The target is an archaeal ribonuclease PIN domain-containing protein.

Target sequence: MGNKSIYLLDTMVILSGFYRAHNRKFITTSKVRNEVWHRNPSKIDILLVTNQLEILDPEPQYVKKAITHSRTLGEEGKLSDSDISLIALAMQLRDSNKEVIVFTDDYSIQNVLKSLGIVYKPITSLGIRKMFKWKYVCVACKSSFSRKVEICPKCGSKIVRLPEEIKNH

Starting minibinder sequence: QISREDAIELVKVMKDESKKNGLTKFAAALDRLEKSEGLVEDVEDAIFLFEREMRKKDPNYKFKYYRR

Here is the predicted structure of the unmutated complex.
């Protein structure tokens, strides 16, 4: 590797094709990998076997720190478990004296990282071939919503988020 | 864009070349891609990443069976 900085990618950055613009290794967490996998298992599979993406998970103590810090900022309710895992990993790597850059367009992730003094960069028009948005789905009744809801308004069950490709027309 | 049948043929060629070049894990991932519902969506990215892998030994490598 000819680059000292560690590049951490969130779900939408991976799905956008960001890796095509940069010939290097990227890192993400298993929770982020799982979100990508549910949308596009072959993409994540190929990225892993070509060493374009490596999976690294934070220790539980860093997950707790990320939750606590996010809660202090009022951002915890806006962040998924995947988002928290990525923030936690960034904290852990920084504490290990690694230069870390988190690539994300998520405003809540950016706010938490900014408060922690961790470098982040949005992705803008850099080789992005596909655009995605979050769709929120009830695990019990399978009702789906285009806006973030914390619990299902129909049955009160857990909501999970899934990437949905934005197609024009 | 590309038909599923055409995508299958491209993946078969990439699998054969991967095996010949010792890219055993990549060949296995391509086998899973061939059987996936997302084959047509992903085959262009697979070709892009395959070329990147092959260029580690041959910087001028191009996958000549694909037209863009």

All the structures and outcomes described here are computed predictions, and none comes from an experiment.

The starting design is the first reference for comparison. Its Arg52, in helix 3, hydrogen-bonds to the target's Gln52 and the backbone of Tyr19 and Arg20, and rests against Asn23. After Arg52 to Ser, how well does the binder bind?

Probably far less well than before. The variant cannot be placed on the target with confidence. Serine is likely too short to span the partners that arginine reaches.

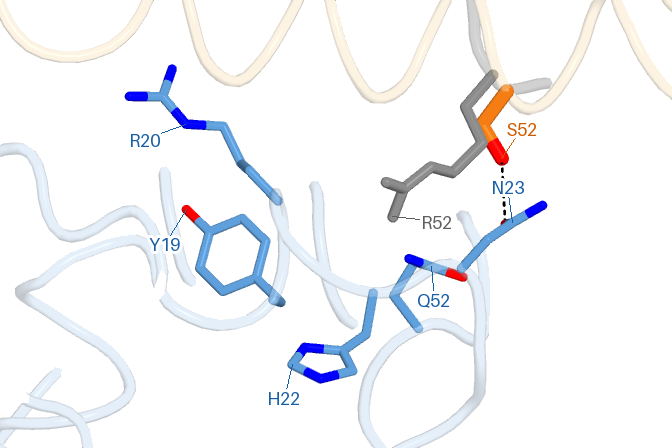
Arg52 to Ser near the target's Tyr19, Arg20, Asn23 and Gln52, with the old side chain gray, the new one orange and target residues blue. Only one of the repeated predictions is pictured each time, with dashes for its possible hydrogen bonds; a bond that most other predictions lack is treated as absent in the text.

The binder's Ala29, in helix 2, touches the target's Val49. Its Glu41, in helix 3, forms salt bridges with the target's Arg39 and Lys130 but lies near the like-charged Glu165. Does combining Ala29 to Leu with Glu41 to Ala make the association less stable?

Yes, it is predicted to be far less stable, with no reliable bound arrangement. Leucine may crowd the interface and alanine cannot form salt bridges, but their effects cannot be separated here.

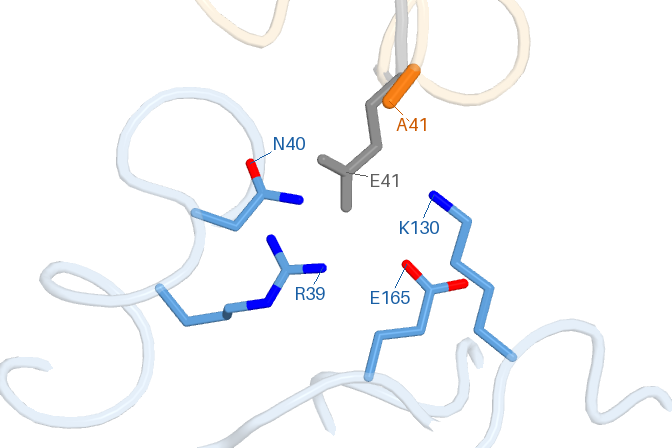
Glu41 to Ala, overlaid on the earlier pose, with the target's Arg39, Asn40, Lys130 and Glu165.

The binder's Arg52 donates hydrogen bonds to the target's backbone at Tyr19 and Arg20. Does the Arg52 to Glu variant bind more tightly than the reference?

No; predicted binding is much weaker, and its position is uncertain. Glutamate reverses the charge and, being an acceptor, probably has nothing to offer backbone carbonyls.

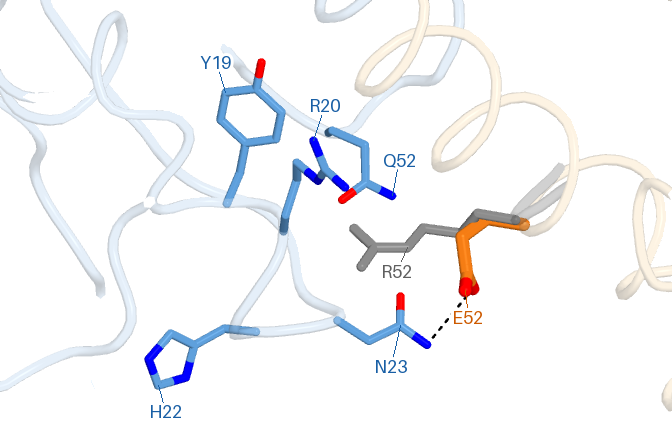
Arg52 to Glu beside the target's Tyr19, Arg20, Asn23 and Gln52.

In helix 3, the binder's Ala46 only grazes the target's Ile46, while Arg52 holds its hydrogen-bond network. Would you keep or drop a variant with Ala46 to Met and Arg52 to Tyr?

Drop it; predicted binding suffers badly, and no dependable complex emerges. A rigid ring with one hydroxyl probably cannot imitate arginine's flexible set of donors, though methionine may share the blame.

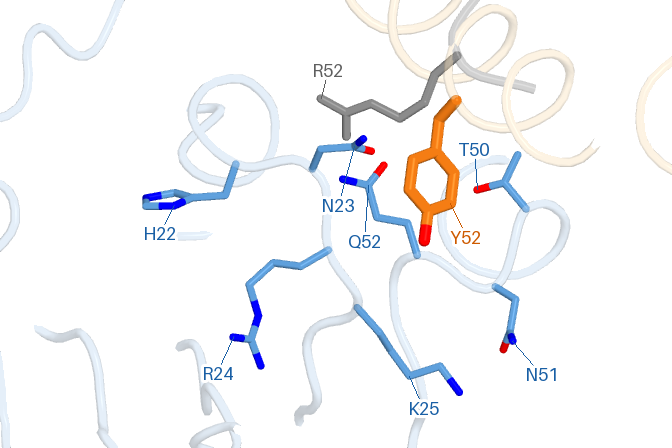
Arg52 to Tyr with the target's Asn23, Arg24, Thr50 and Gln52.

The binder's Phe26, in helix 2, lies against the target's Ile46 and Thr50. After Phe26 to Tyr, how well does it bind?

Probably about as well as before, so the reference stays. Tyrosine retains both contacts and also touches the target's Val49. The shared six-membered ring seems to do the work on this largely nonpolar patch.

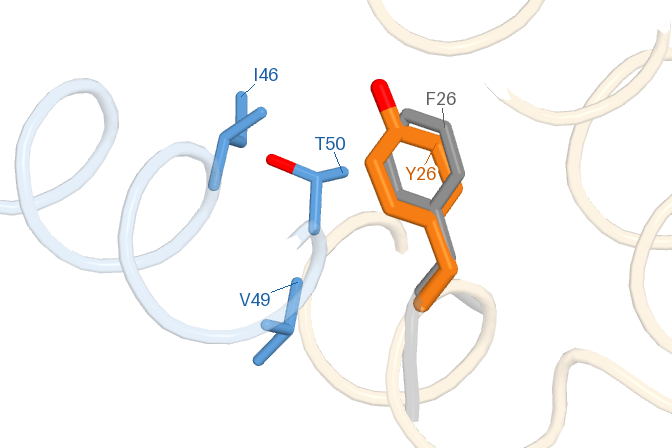
Phe26 to Tyr with the target's Ile46, Val49 and Thr50.

The binder's Phe48, in helix 3, rests against the target's Arg20. Does Phe48 to Gln make the association less stable?

Yes, much less stable in the prediction, which leaves the binding mode unresolved. An aromatic face pairs well with arginine, and a flexible amide is likely a poor substitute.

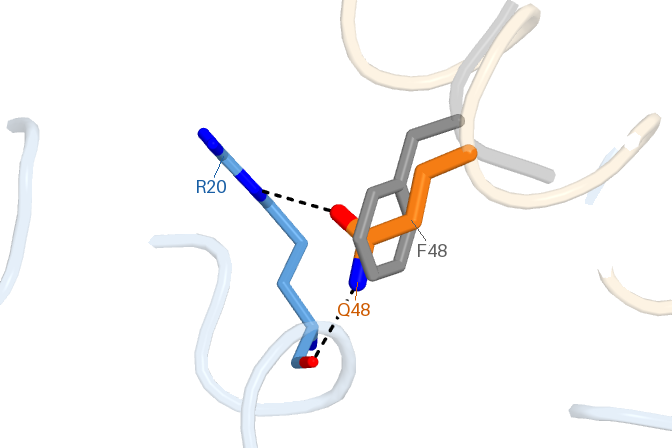
Phe48 to Gln beside the target's Arg20.

The binder's Asp45, in helix 3, hydrogen-bonds to the target's Tyr19 and forms salt bridges with Arg20 and Lys43. Does the Asp45 to Trp variant bind more tightly than the reference?

No; binding is expected to be far weaker, and the variant finds no convincing placement. Tryptophan removes the charge that suits two basic neighbors, and its bulk may add to the cost.

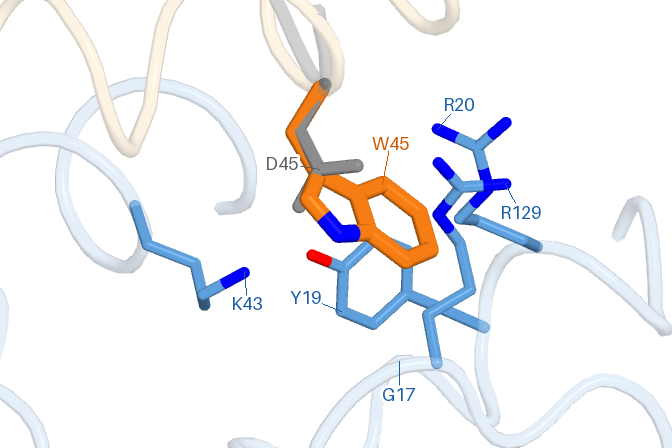
Asp45 to Trp, overlaid on the earlier pose, with the target's Tyr19, Arg20 and Lys43.

In helix 2, the binder's Lys25 touches the target's Val49, and Leu33 touches the target's Ser42. Would you keep or drop a variant with Lys25 to Trp and Leu33 to Tyr?

Drop it; modelled binding falls sharply, and the docking is uncertain. Two bulky rings may keep the helix from settling against the target, although either alone could be responsible.

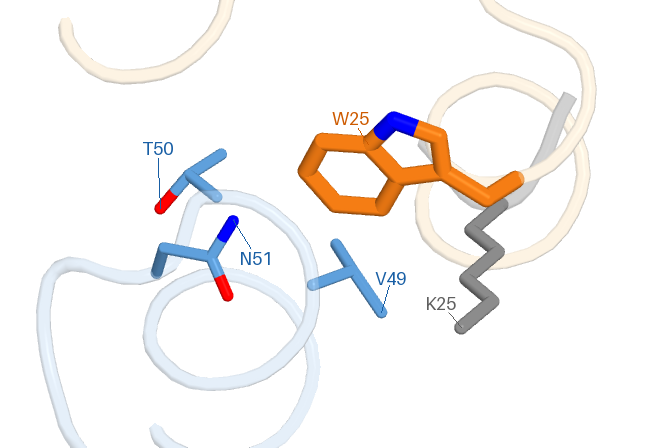
Lys25 to Trp, overlaid on the earlier pose, with the target's Val49, Thr50 and Asn51.

The binder's Lys25 leans on the target's Val49, and its Asp45 engages the target's Tyr19, Arg20 and Lys43. After Lys25 to Glu together with Asp45 to Gly, how well does it bind?

Probably far less well, with no trustworthy structure to inspect. Glycine gives up the salt bridges and tends to loosen helices, a plausible cause, but the charge reversal at position 25 may also matter.

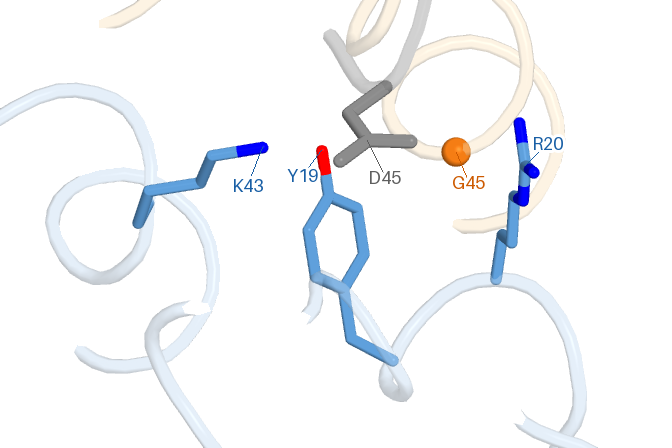
Asp45 to Gly with the target's Tyr19, Arg20 and Lys43.

The binder's Phe26 covers the target's Ile46 and Thr50. Does Phe26 to His make the association less stable?

Yes, computed stability drops greatly, and the binder has no well-defined position. Since tyrosine is tolerated, this spot likely needs a larger, more hydrophobic ring than histidine's.

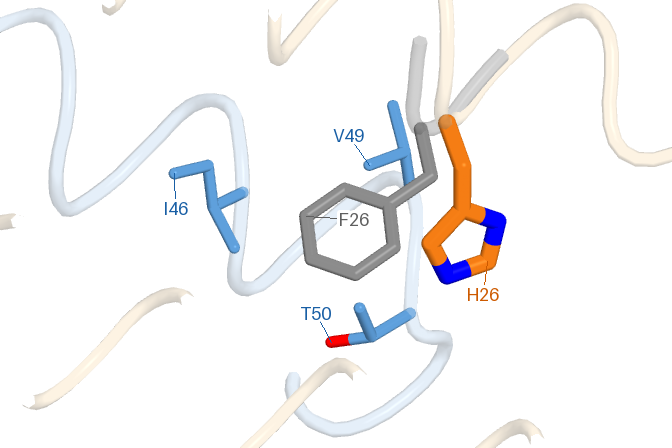
Phe26 to His with the target's Ile46, Val49 and Thr50.

The binder's Asp45 pairs with the target's Arg20 and Lys43, while Lys56, further along helix 3, just brushes the target's Thr50. Does a variant with Asp45 to Gln and Lys56 to Gln bind more tightly than the reference?

No; predicted binding is weaker, and the bound arrangement is doubtful. Glutamine can hydrogen-bond but cannot form salt bridges. Lost negative charge would fit all three replacements of Asp45, though the edit at position 56 is not tested separately.

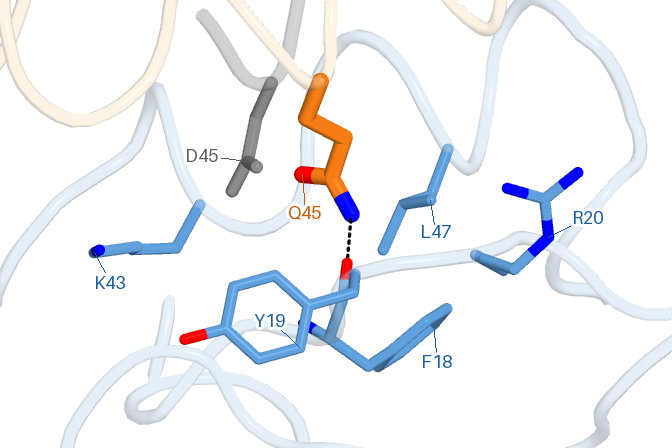
Asp45 to Gln with the target's Tyr19, Arg20, Lys43 and Leu47.

The binder's Phe48 sets its ring against the target's Arg20. Would you keep or drop the Phe48 to Tyr variant?

Drop it; predicted binding suffers greatly. Only a hydroxyl is added, and without a reliable model of the complex, contacts cannot explain the loss.

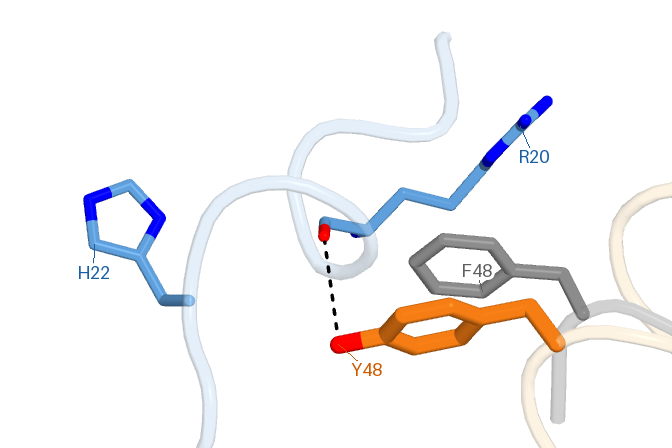
Phe48 to Tyr with the target's Arg20 and His22.

The binder's Phe26 meets the target's Ile46 and Thr50, and its Arg52 bonds to the target's Tyr19, Arg20 and Gln52. After Phe26 to His together with Arg52 to Ser, how well does it bind?

Probably much less well, and its placement is again unclear. Each edit is costly alone, and nothing suggests that one compensates for the other.

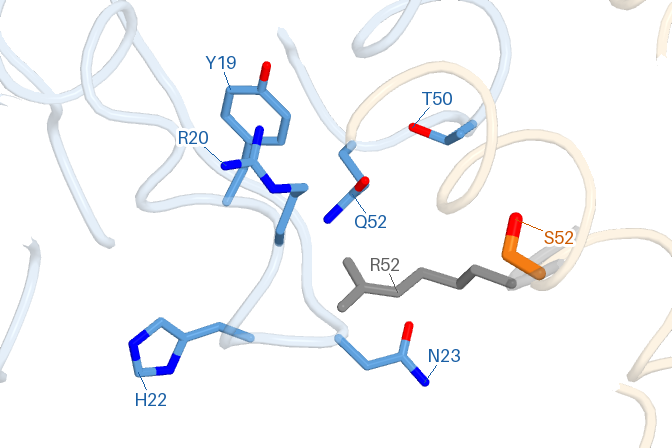
Arg52 to Ser with the target's Tyr19, Arg20, Asn23, Thr50 and Gln52.

The binder's small Ala29 sits against the target's Val49. Does Ala29 to Val make the association less stable?

Yes, it is predicted to be less stable. Valine touches the target's Asp45 and Ile46 as well as Val49, but the binder's Ser36 loses its hydrogen bond to the target's Ser42. The branched side chain may wedge helix 2 outward, which would also fit the earlier variant containing Leu29.

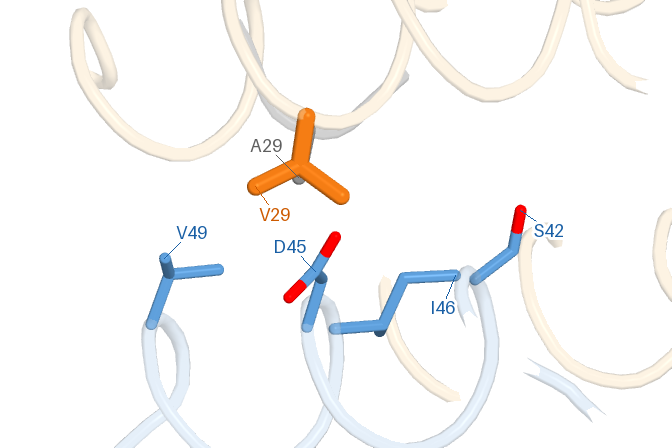
Ala29 to Val with the target's Ser42, Asp45, Ile46 and Val49.

The binder's Leu33, in helix 2, contacts the target's Ser42. Does the Leu33 to Met variant bind more tightly than the reference?

Yes, it is predicted to bind more tightly, and it becomes the reference. Methionine keeps the contact and also reaches the target's Ile46, while the binder's Leu49 trades the target's Tyr19 for Gln52. A flexible, unbranched side chain probably fits this surface more easily.

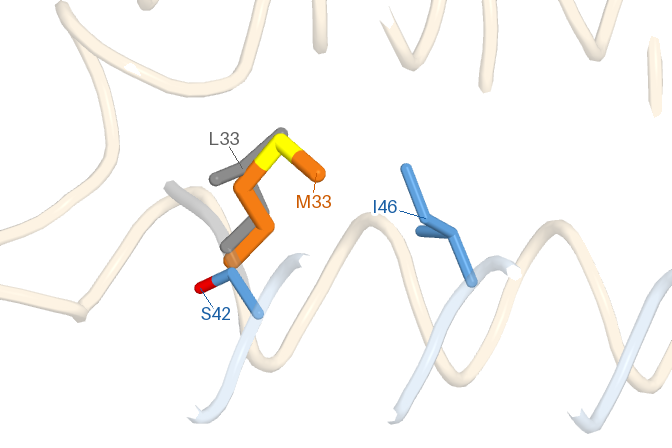
Leu33 to Met with the target's Ser42 and Ile46.

With Met33 in place, the binder still has Phe48 beside the target's Arg20. Would you keep or drop Phe48 to Tyr in this setting?

Drop it; computed binding is far weaker. Tyrosine stays against Arg20 and adds a hydrogen bond to its backbone. However, the binder's Ser36 loses its bond to the target's Ser42, and Arg52 loses its bond to the target's Tyr19 backbone. The binder's Asp42 switches from packing against Ser42 to hydrogen-bonding with it. These shifts may cost more than the hydroxyl gains.

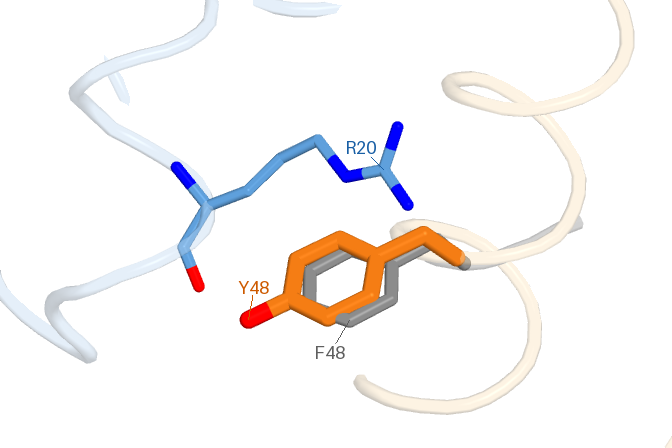
Phe48 to Tyr beside the target's Arg20.

The binder's Asp42, in helix 3, hydrogen-bonds to the target's Asn40 and touches Ser42, while Phe48 rests on the target's Arg20. After Asp42 to Asn together with Phe48 to Tyr, how well does it bind?

Probably better than before, and both edits join Met33 in the reference. Asn42 keeps the old contacts and adds the target's Lys43, and Tyr48 both touches Arg20 and bonds to its backbone. The binder's Phe26 and Asp45 gain packing against the target's Ile46 and Tyr19, respectively. Met33 loses its contact with Ile46, and Arg52 loses both backbone bonds.

Because Tyr48 without Asn42 fares badly, asparagine makes the difference in this setting, perhaps by letting helix 3 seat differently. Its effect without Tyr48 is untested.

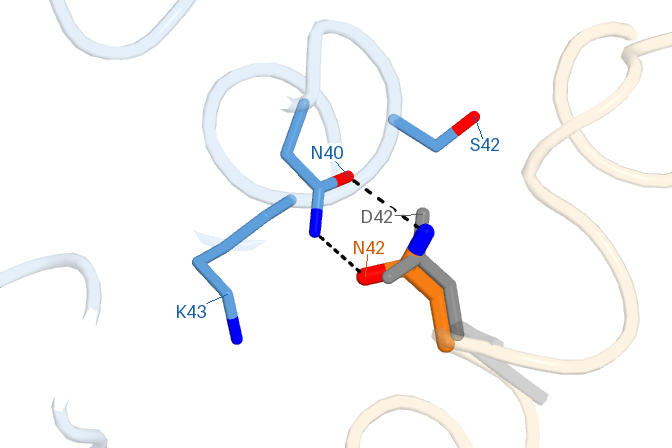
Asp42 to Asn with the target's Asn40, Ser42 and Lys43.

The binder's Met14, in helix 1, has no lasting contact with the target. Does Met14 to Ala make the association less stable?

Yes, predicted stability falls, so the reference stays. Alanine makes no lasting contact either, yet the binder shifts. Met33 regains the target's Ile46, but Glu41 leaves the target's Glu165 and loses its salt bridges to Arg39 and Lys130. Met14 may support the binder's own helix packing.

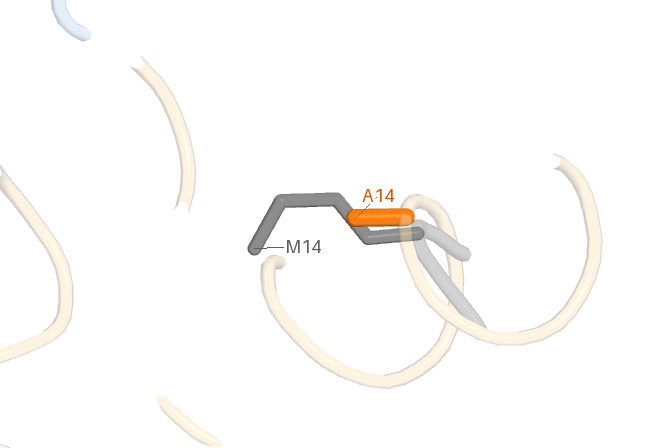
Met14 to Ala, with the old binder overlaid on the new pose and no target residue near enough to draw.

The binder's Val43, in helix 3, makes no consistent contact with the target. Does the Val43 to Leu variant bind more tightly than the reference?

No, predicted binding is essentially unchanged, and the edit is not carried forward. Leucine also stays clear of the target, and the binder seems to accommodate this modest hydrophobic swap.

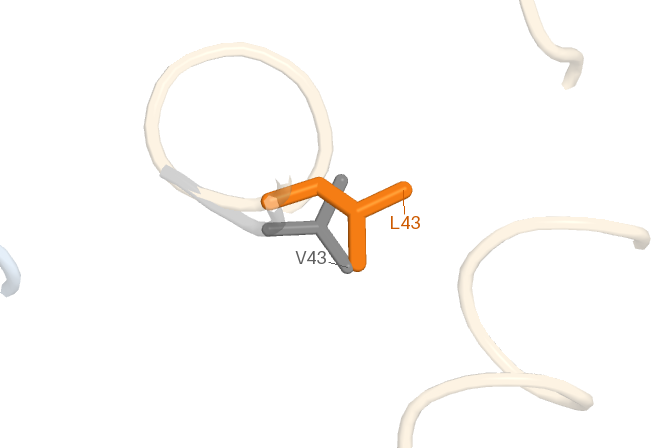
Val43 to Leu, with no target residue near enough to draw.

The best design overall carries Leu33 to Met, Asp42 to Asn and Phe48 to Tyr. It is predicted to bind far better than the starting design, through a confidently modelled interface.

Final sequence: QISREDAIELVKVMKDESKKNGLTKFAAALDRMEKSEGLVENVEDAIYLFEREMRKKDPNYKFKYYRR

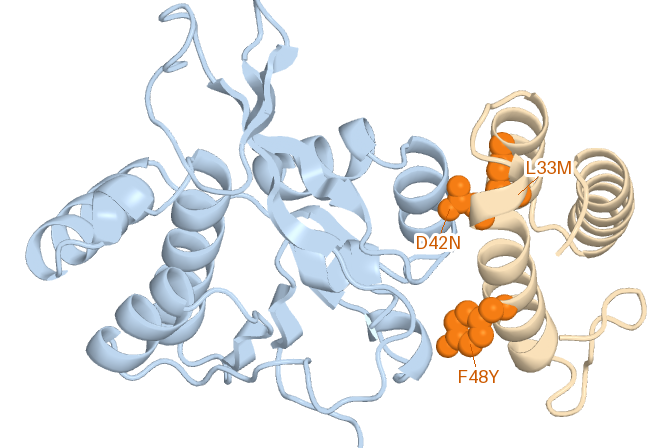
The final complex, with the target pale blue, the binder pale orange and side chains that differ from the start as orange spheres.

For this target, the predictions favor a binder that engages it with helices 2 and 3. Over the target's Ile46, Val49 and Thr50, helix 2 does best with phenylalanine or tyrosine at position 26 and a small alanine at 29. Flexible methionine suits position 33, beside the target's Ser42. The binder's Ser36 bonds to that serine, Arg32 pairs with the target's Asp45, and Lys25 touches Val49.

On helix 3, the predictions favor Asp45 facing the target's Arg20 and Lys43, and Glu41 facing Arg39 and Lys130, though the evidence for Glu41 is indirect. Position 48 suits an aromatic ring against the target's Arg20, with tyrosine favored only alongside Asn42. Position 52 suits a long donor, arginine, which ends up bonding to the target's Asn23 and Gln52. The binder's Leu49 and Glu53 add packing around the target's Ile46, Leu47 and Thr50.

The predictions argue against histidine at binder position 26, extra bulk at 29, paired large rings at 25 and 33, loss of the charge at 45, glutamine at 48 and replacement of Arg52. They also favor leaving Met14 intact, since a residue away from the interface can still influence how the binder sits.